# Mutations in an antibody Fv against a DUF5753 domain-containing protein

A glutamine in a loop just beyond a helix marks the centre of this site on a DUF5753 domain-containing protein from Nocardiopsaceae. All structures and effects on binding described here are computed predictions, plausible but unmeasured.

Target sequence: MELHDPRVTYLRDLQRALADRQLGSKLAQTMHRGELTPTLCCDPYLGQAAVRVEDDQFTFLGVTTARVRVSVTRPEECVNELIRQRAGRTIST

Starting Fv: VH: EVQLQQSGPVLVKPGASVKISCKASGYDFTNYFMHWVRQSNGKSLEWIGRIFPPVGISSYKHNFKDKASLTVDKSSSTAYMELHSLTSEDSAVYYCARRSFDYWGQGTTLTVSS VL: QAVVTQESALTTSPGETVTLTCRSSTGIVDGDQSANWVQEKPDHLFTGLIAGNSKLIPGVPARFSGSLIGDKAALTITGAQTEDEAIYFCALFYDGLNVFGGGTKLTVL

Modelled complex:
């Protein structure tokens, strides 16, 4: 019996940070590795990115082949990264 | 410090098109929506639409869909609004505003006069 | 289409607490609204106060606060000051669209 799922709390934090920028999202349960897993389904402006929590990190599939990870303590940084990945920007270094 | 600097006032005849600019500084232009709002009769505000700079996709209030066209130039951090088929009813002060209306441009007065 | 309604005018005195409200009427409204509050001072000087119903914009005095009460958004000024005399607009964000209210003229004193 699940009394509390901290992943849901973290995804709600991300949802609030998205909403501060007028980006929508929906929290849903999706099948991931045979388990219903809390998933934040992001705004079409973000390409409907699906964000989950693994090991206290927001995770989502980037425009490259690698997964993007941001600490759950930095939801605003995760929003910035969702935007950067959606734009497909070349990182200047 | 966030600043939104708009282009200067415009006087045109009915039927013309105009393009108003809004240059952003002091933040990452690609991180936030840019909105366009007009104020008529010195009081009422009308939301025209918004554009998401990373992808250049915009949405409009229904009555402005054929009146306004929003674009961005990411390299200059500048948003543009083109207004079409102007009539005297389009005379107003036009503003750009960032994100959730936290910062506003100084306004661009548009006068449409025969 | 949604109509956003605000008080047309309110009068308060320095040191008083005043609450401005903002509601949607006659339009299609799902549960949550996201209200943003904006101050207009002479001469067409617009500044943001509150985002996302309750988030104070950096640099805005702490006497300003935002909340949701039932089906209304509210802006509260706790201890109004003479420089708070202004027109206050709310914008309700819903389903990708923003709608401005008609504005409330706040007179202080």
């Amino acid at each position: 019996m699940e009394l509390h799922d901290p992943r849901v709390t973290y995804l709600r934090d991300l949802q609030r940070a998205l909403a501060d920028r007028q980006l929508g999202s929906k929290l849903a349960q999706t099948m991931h590795r045979g388990e219903l897993t809390p998933t934040l389904c992001c705004d079409p402006y973000l390409g409907q990115a699906a964000v989950r929590v693994e090991d206290d990190q927001f995770t989502f599939l980037g425009v490259t082949t690698a997964r993007v990870r941001v600490s759950v303590t930095r939801p605003e940084e995760c929003v910035n990264e969702l935007i950067r990945q959606r734009a497909g920007r070349t990182i200047s270094t | 410090e966030v600043q939104l600097q708009q282009s200067g006032p415009v006087l045109v005849k009915p039927g013309a098109s105009v393009k108003i600019s809004c240059k952003a500084s002091g933040y990452d232009f690609t991180n936030y929506f840019m909105h366009w709002v007009r104020q008529s009769n010195g009081k009422s505000l009308e939301w025209i639409g918004r554009i998401f700079p990373p992808v250049g996709i915009s949405s409009y209030k229904h009555n402005f869909k054929d009146k306004a066209s929003l674009t961005v130039d990411k390299s200059s951090s500048t948003a543009y609004m083109e207004l079409h088929s102007l009539t005297s009813e389009d005379s107003a002060v036009y503003y750009c505003a960032r994100r959730s209306f936290d910062y506003w441009g100084q306004g661009t007065t548009l006068t449409v006069s025969s | 289409q949604a109509v956003v309604t605000q008080e047309s005018a309110l009068t308060t005195s320095p040191g008083e607490t005043v609450t401005l409200t903002c509601r949607s009427s006659t339009g299609i409204v799902d549960g949550d609204q996201s209200a943003n509050w904006v101050q207009e001072k002479p001469d067409h000087l617009f500044t943001g106060l509150i985002a996302g119903n309750s988030k104070l914009i950096p640099g805005v005095p702490a006497r300003f606060s935002g909340s949701l009460i039932g089906d209304k958004a509210a802006l509260t000024i706790t201890g109004a000051q003479t420089e708070d005399e202004a027109i206050y607009f709310c914008a309700l964000f819903y389903d990708g669209l923003n709608v401005f209210g008609g504005g409330t003229k706040l007179t202080v004193l």

Numbering is sequential along each chain. Antibody residues carry a VH or VL prefix, and unprefixed residues belong to the target.

In the starting model the glutamine, Gln22, hydrogen bonds with VH His35, VH Arg50 and VL Asn98 and lies against VH Phe33 and VL Phe93. CDR-H2 covers Tyr45, Ile83 and Arg86, while CDR-H3 and VL Lys55 meet Asp20. Each variant is compared with the parent sequence, the best design up to that point.

## Variant 1

Mutating VH phenylalanine 52 to tryptophan gives a predicted loss of affinity. The phenyl ring contacts Leu23, Tyr45, Leu46 and Ile83, whereas the indole retains only Tyr45 and Ile83. VH Pro54 and VH Val55 also lose their packing, suggesting that the larger ring displaces CDR-H2. New bonds from VL Asp32 to Arg12 and Gln15 do not compensate.

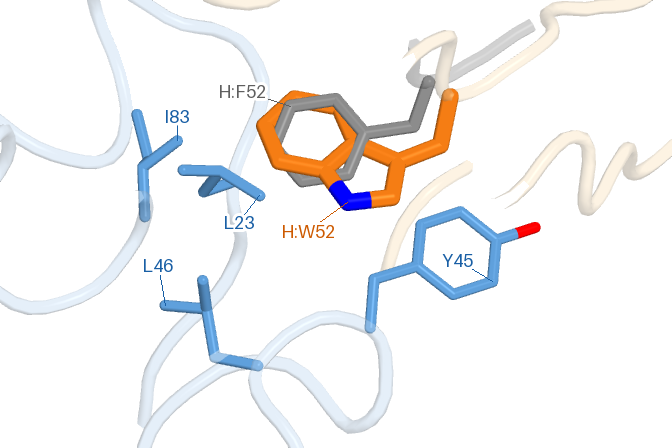
VH phenylalanine 52 (gray) to tryptophan (orange), with target Leu23, Tyr45, Leu46 and Ile83 in blue. Each close-up shows one of several predicted models, with close polar atoms joined by dashes; the text goes by what most predictions agree on, which may be fewer bonds.

## Variant 2

Following mutation of VH serine 100 to tyrosine, the complex is predicted to be far less stable. The serine hydrogen bonds to the Asp20 backbone, but the mutant cannot be placed reliably on the target. This CDR-H3 position may lack room for a ring.

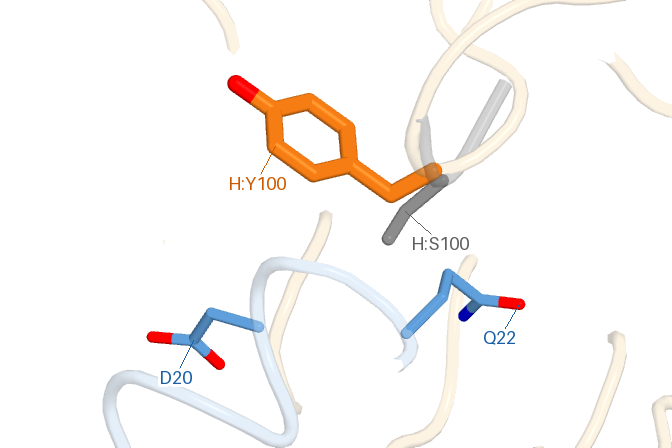
VH serine 100 to tyrosine, with Asp20 and Gln22.

## Variant 3

With VH isoleucine 57 changed to methionine, binding is expected to be maintained. Both hydrophobic side chains rest on Tyr45 and appear to serve equally well. A new hydrogen bond from VH Ser59 to Tyr45 brings no clear advantage, and the parent sequence is retained.

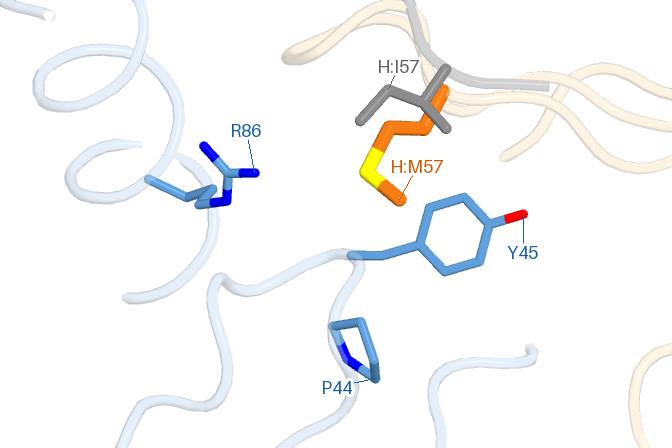
VH isoleucine 57 to methionine, with Pro44, Tyr45 and Arg86.

## Variant 4

Combining VH threonine 30 to aspartate with VH arginine 50 to tyrosine gives a large predicted loss of affinity. In the parent, VH Thr30 only grazes Ile83, while VH Arg50 hydrogen bonds to both backbone and side chain of Gln22. Losing the arginine is the likelier cause, but the mutations are not separated and the resulting binding mode is uncertain.

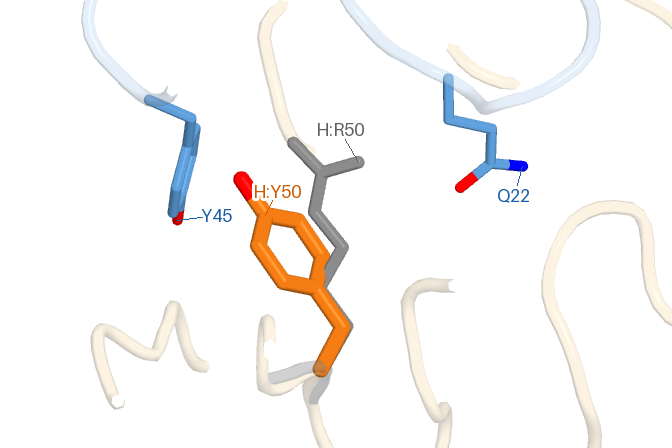
VH arginine 50 to tyrosine, superimposed on the parent's pose, with Gln22 and Tyr45.

## Variant 5

Following mutation of VH serine 59 to lysine and VL phenylalanine 93 to isoleucine, the modelled complex is much less stable. The serine lies at the edge of Tyr45, and the phenylalanine sits against Gln22. No dependable arrangement emerges for the variant, so the added charge, the missing ring or both could be responsible.

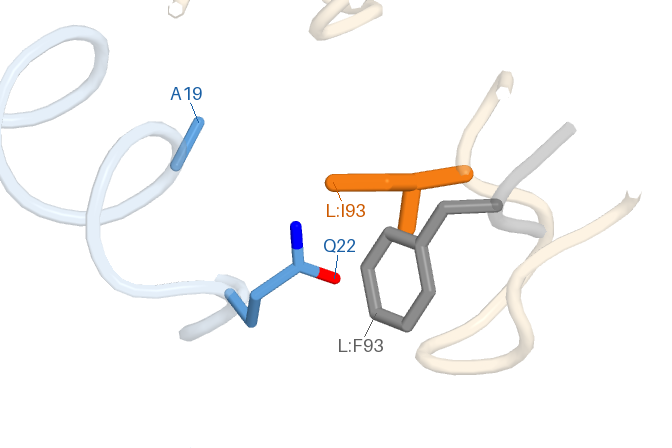
VL phenylalanine 93 to isoleucine, with Ala19 and Gln22.

## Variant 6

With VH arginine 99 changed to aspartate, predicted binding is greatly enhanced. The arginine hydrogen bonds to the Asp20 backbone, whereas the aspartate lies against Arg21 and forms a salt bridge with it. Arg21 also gains a hydrogen bond to the VH Asn31 backbone.

Replacing a like charge near Arg21 with an opposite one probably outweighs the losses, which include the bond from VH Ser100 to Asp20 and some CDR-H2 packing. This variant becomes the parent sequence.

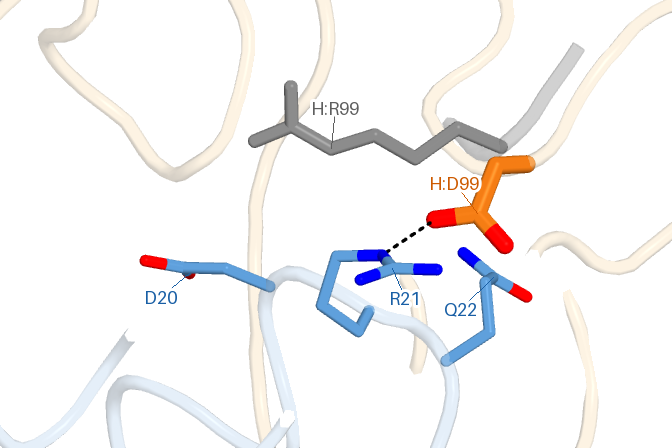
VH arginine 99 to aspartate, with Asp20, Arg21 and Gln22.

## Variant 7

Pairing VH isoleucine 57 to methionine with VL glycine 96 to asparagine gives a predicted gain in affinity. The methionine reaches Pro44 as well as Tyr45, and the VH Ser59 backbone gains a hydrogen bond to Tyr45. The asparagine brushes Gln22, Gly24, Asp43 and Tyr45, where glycine makes no lasting contact.

The methionine alone is neutral in variant 3, which hints at a role for the asparagine, although the background differs. Both mutations are carried forward.

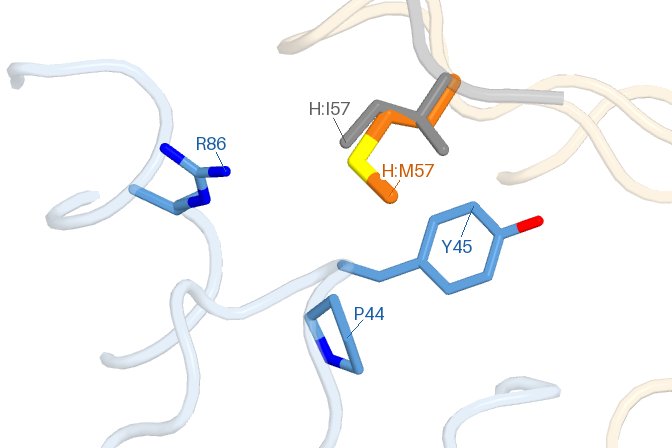
VH isoleucine 57 to methionine, shown beside Pro44, Tyr45 and Arg86.

## Variant 8

Following mutation of VH asparagine 31 to isoleucine, VH proline 54 to leucine, VL glycine 31 to alanine and VL aspartate 32 to glycine, the complex is predicted to be more stable. VH Ile31 keeps the backbone bond to Arg21 and covers Ile83, which VH Phe52 releases. VH Leu54 contacts Arg86 in addition to the proline's partner, Ala87.

VL Ala31 turns a glancing contact with Arg16 into packing against Arg12, Gln15 and Arg16, with a main-chain hydrogen bond to the last. VL Gly32, like the aspartate, only skims Gln15 and Ala19. Broader coverage of the helices may explain the gain, but no single mutation can be credited. All four enter the parent sequence.

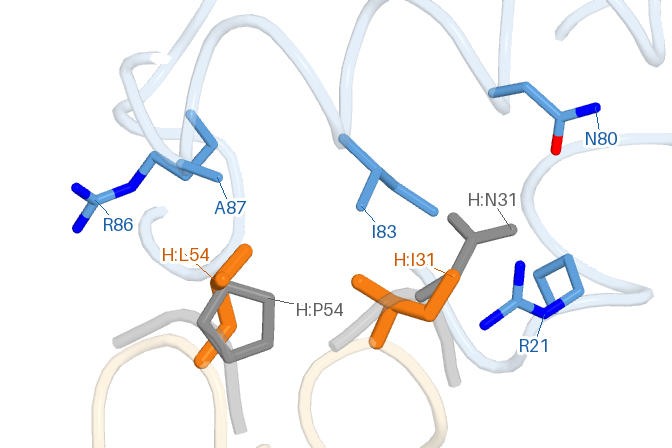
VH proline 54 to leucine and VH asparagine 31 to isoleucine, with Arg21, Asn80, Ile83, Arg86 and Ala87.

## Variant 9

With VH serine 58 changed to asparagine, predicted binding is maintained. Both residues hydrogen bond to Tyr45 through the backbone, which probably explains why the side chain matters little. The mutation is not adopted.

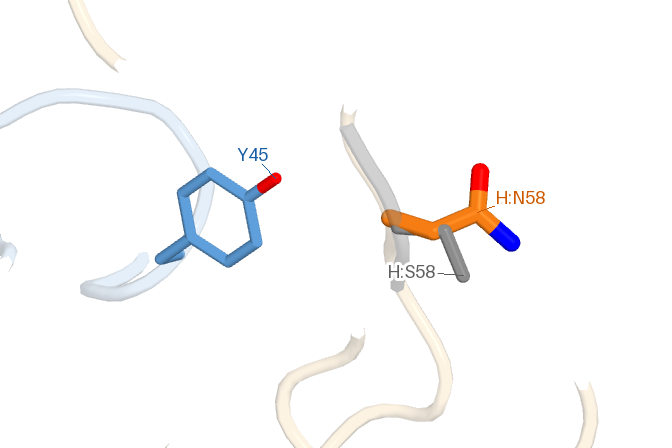
VH serine 58 to asparagine, with Tyr45.

## Variant 10

Mutating VH tyrosine 32 to phenylalanine leaves predicted affinity about level. Either ring lies against Arg21, so the hydroxyl appears dispensable. The parent sequence keeps its tyrosine.

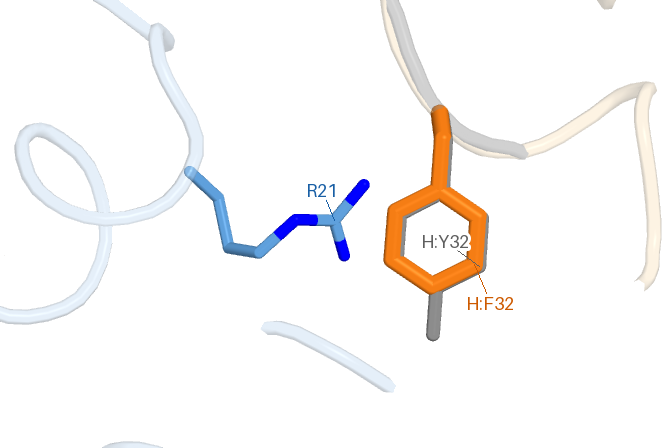
VH tyrosine 32 to phenylalanine, with Arg21.

## Variant 11

Following mutation of VH serine 58 to alanine and VL asparagine 53 to threonine, the modelled complex is about equally stable. VH Ala58 lacks the backbone bond to Tyr45, and VL position 53 has no persistent contact in either form.

VL Ala31 loses its Arg12 packing and its bond to Arg16, and VL Asn96 loses a bond to Asp43. New packing of VH Arg50 against Tyr45 and VL Phe93 against Gly24 may offset this. Neither mutation is kept.

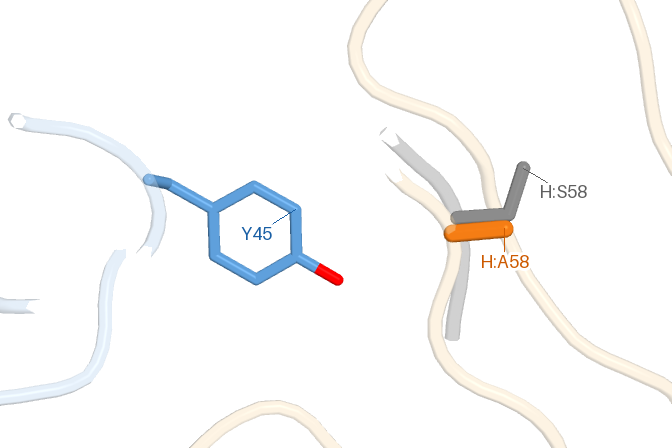
VH serine 58 to alanine, with Tyr45.

## Variant 12

With VH aspartate 99 changed to threonine and VL phenylalanine 93 to arginine, predicted binding is sharply reduced. The threonine makes a backbone hydrogen bond to Gln22 but forfeits the Arg21 salt bridge. The new arginine contacts only Gln22, where the phenyl ring spans Ala19, Gln22 and Leu23, and CDR-H2 loses its packing against Arg86. Either mutation could account for the decline.

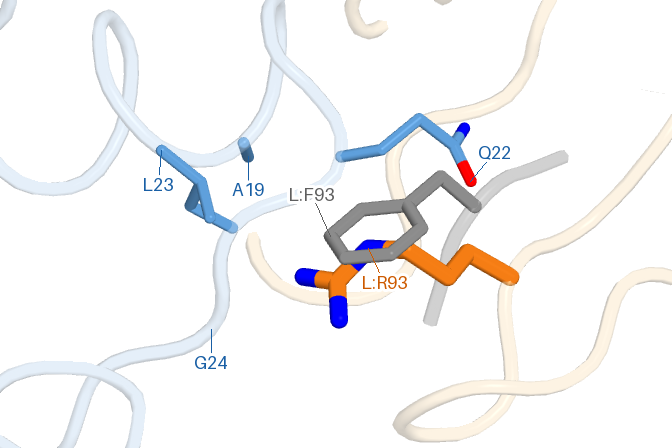
VL phenylalanine 93 to arginine, with Ala19, Gln22, Leu23 and Gly24.

## Variant 13

Mutating VL phenylalanine 93 to valine gives a large predicted loss of affinity. Valine scarcely reaches Gln22 and leaves Ala19 and Leu23 altogether. VH Arg50 stops packing against Gln22, and the backbones of VH Ser58 and VH Ser59 lose their bonds to Tyr45. This single mutation suggests that hydrophobic character is insufficient here, and that the broad ring helps seat the target loop against both chains.

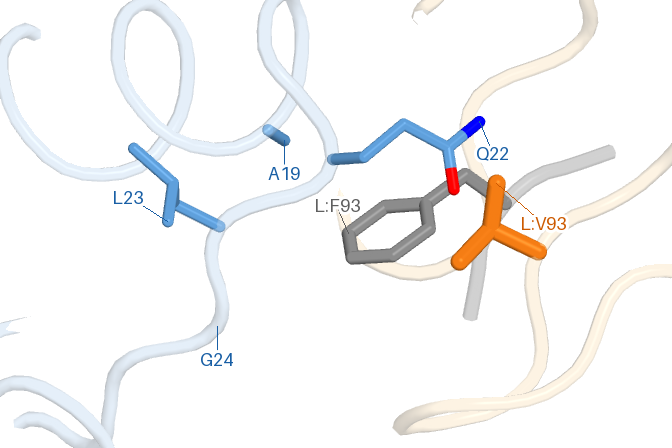
VL phenylalanine 93 to valine, with Ala19, Gln22, Leu23 and Gly24.

## Variant 14

Following mutation of VH methionine 57 to isoleucine and VL isoleucine 57 to valine, the complex is predicted to be about as stable as before. VH Ile57 covers Pro44 and Tyr45 as methionine does, while neither residue at VL position 57 engages the target. The backbone bonds to Tyr45 and the salt bridge from VL Lys55 to Asp20 disappear without evident cost. The parent sequence stands.

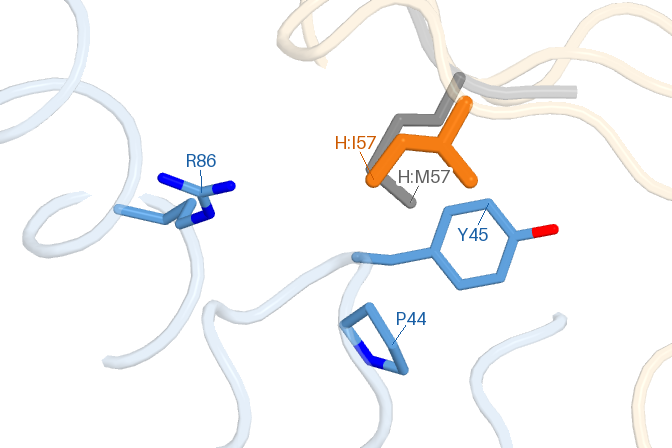
VH methionine 57 to isoleucine, with Pro44, Tyr45 and Arg86.

## Variant 15

With VH arginine 50 changed to glycine and VH serine 100 to leucine, binding is expected to be greatly reduced. Glycine removes the arginine's hydrogen bonds and packing with Gln22, while leucine, like serine in this parent, only grazes Asp20. The contacts point to the missing arginine, but variant 2 suggests that bulk at VH position 100 could also contribute.

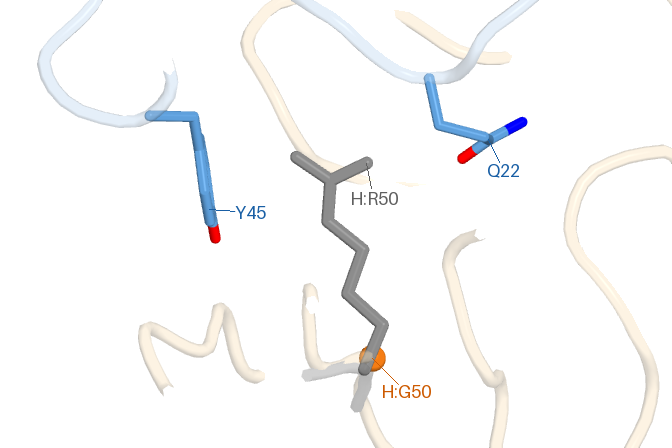
VH arginine 50 to glycine, with Gln22 and Tyr45.

## Variant 16

Combining VH aspartate 99 to glutamate, VL alanine 31 to glycine, VL phenylalanine 93 to tryptophan and VL tyrosine 94 to histidine gives a predicted loss of affinity. Glutamate preserves the Arg21 salt bridge, glycine gives up the helix packing but still bonds to Arg16, and VL position 94 stays out of the interface.

The indole extends the ring's contacts to Gly24. Meanwhile VH Arg50 loses its packing and side-chain bond with Gln22, and VH His35 trades packing for a hydrogen bond there. The larger ring may disturb the glutamine's surroundings, although its effect is not isolated.

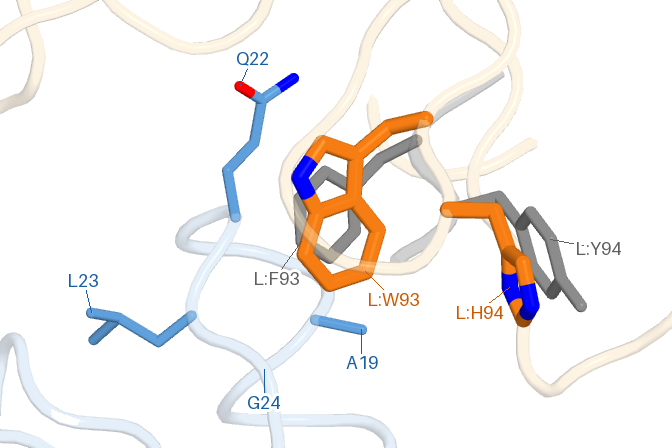
VL phenylalanine 93 to tryptophan and VL tyrosine 94 to histidine, with Ala19, Gln22, Leu23 and Gly24.

## Variant 17

Following mutation of VL alanine 31 to proline, the computed stability of the complex is essentially unchanged. Proline loses Gln15 but keeps the packing against Arg12 and Arg16 and the main-chain bond, which apparently suffices. Alanine remains in the parent sequence.

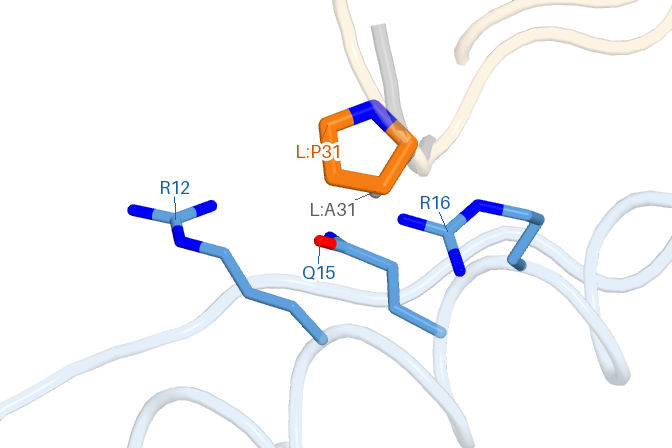
VL alanine 31 to proline, with Arg12, Gln15 and Arg16.

## Variant 18

With VH tyrosine 32 changed to histidine, VH serine 58 to alanine, VH aspartate 99 to glutamate and VL alanine 31 to glycine, predicted binding is maintained. Histidine replaces ring packing against Arg21 with a hydrogen bond, and glutamate keeps the salt bridge while also reaching Gln22. VH Ala58 now only skims Tyr45, as VL Gly31 does Gln15 and Arg16.

Tolerance of the glutamate and glycine here suggests that the loss in variant 16 arises at VL position 93 or 94, though compensation is possible. None of these mutations is adopted.

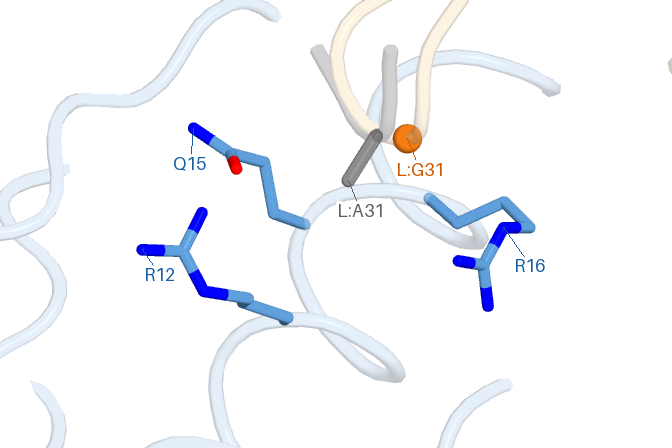
VL alanine 31 to glycine, with Arg12, Gln15 and Arg16.

## Final design and preferences of the site

The best design overall is variant 8: VH: EVQLQQSGPVLVKPGASVKISCKASGYDFTIYFMHWVRQSNGKSLEWIGRIFPLVGMSSYKHNFKDKASLTVDKSSSTAYMELHSLTSEDSAVYYCARDSFDYWGQGTTLTVSS VL: QAVVTQESALTTSPGETVTLTCRSSTGIVDAGQSANWVQEKPDHLFTGLIAGNSKLIPGVPARFSGSLIGDKAALTITGAQTEDEAIYFCALFYDNLNVFGGGTKLTVL

It accumulates the mutations of variants 6, 7 and 8. Its interface is modelled with confidence, and its predicted binding is far better than that of the starting Fv.

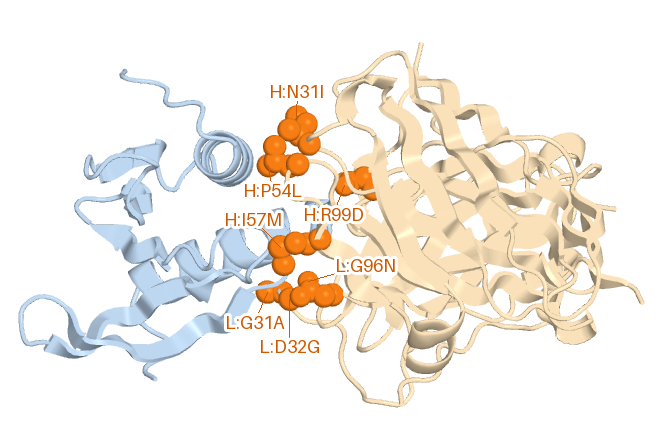
The final complex, with the target in pale blue, the Fv in pale orange and side chains that differ from the start as orange spheres.

The predictions favor an acidic side chain at VH position 99, opposite Arg21. Aspartate gives the clearest gain, and glutamate appears acceptable. Around Gln22 they favor phenylalanine at VL position 93 and, on evidence from paired mutations, a hydrogen-bonding arginine at VH position 50. VH Phe33, VH His35 and VL Asn98 complete this pocket but are untested.

Farther out, the favored designs place hydrophobic side chains at VH positions 31 and 54 against the helix bearing Ile83 and Arg86, and asparagine at VL position 96 near Asp43, although these arrive only in combinations. VH position 57 accepts isoleucine or methionine over Tyr45, and VH positions 32 and 58 and VL position 31 tolerate several residues.

The predictions disfavor arginine at VH position 99, bulk at VH position 100, tryptophan in place of VH Phe52, and every variant that replaces VH Arg50 or VL Phe93.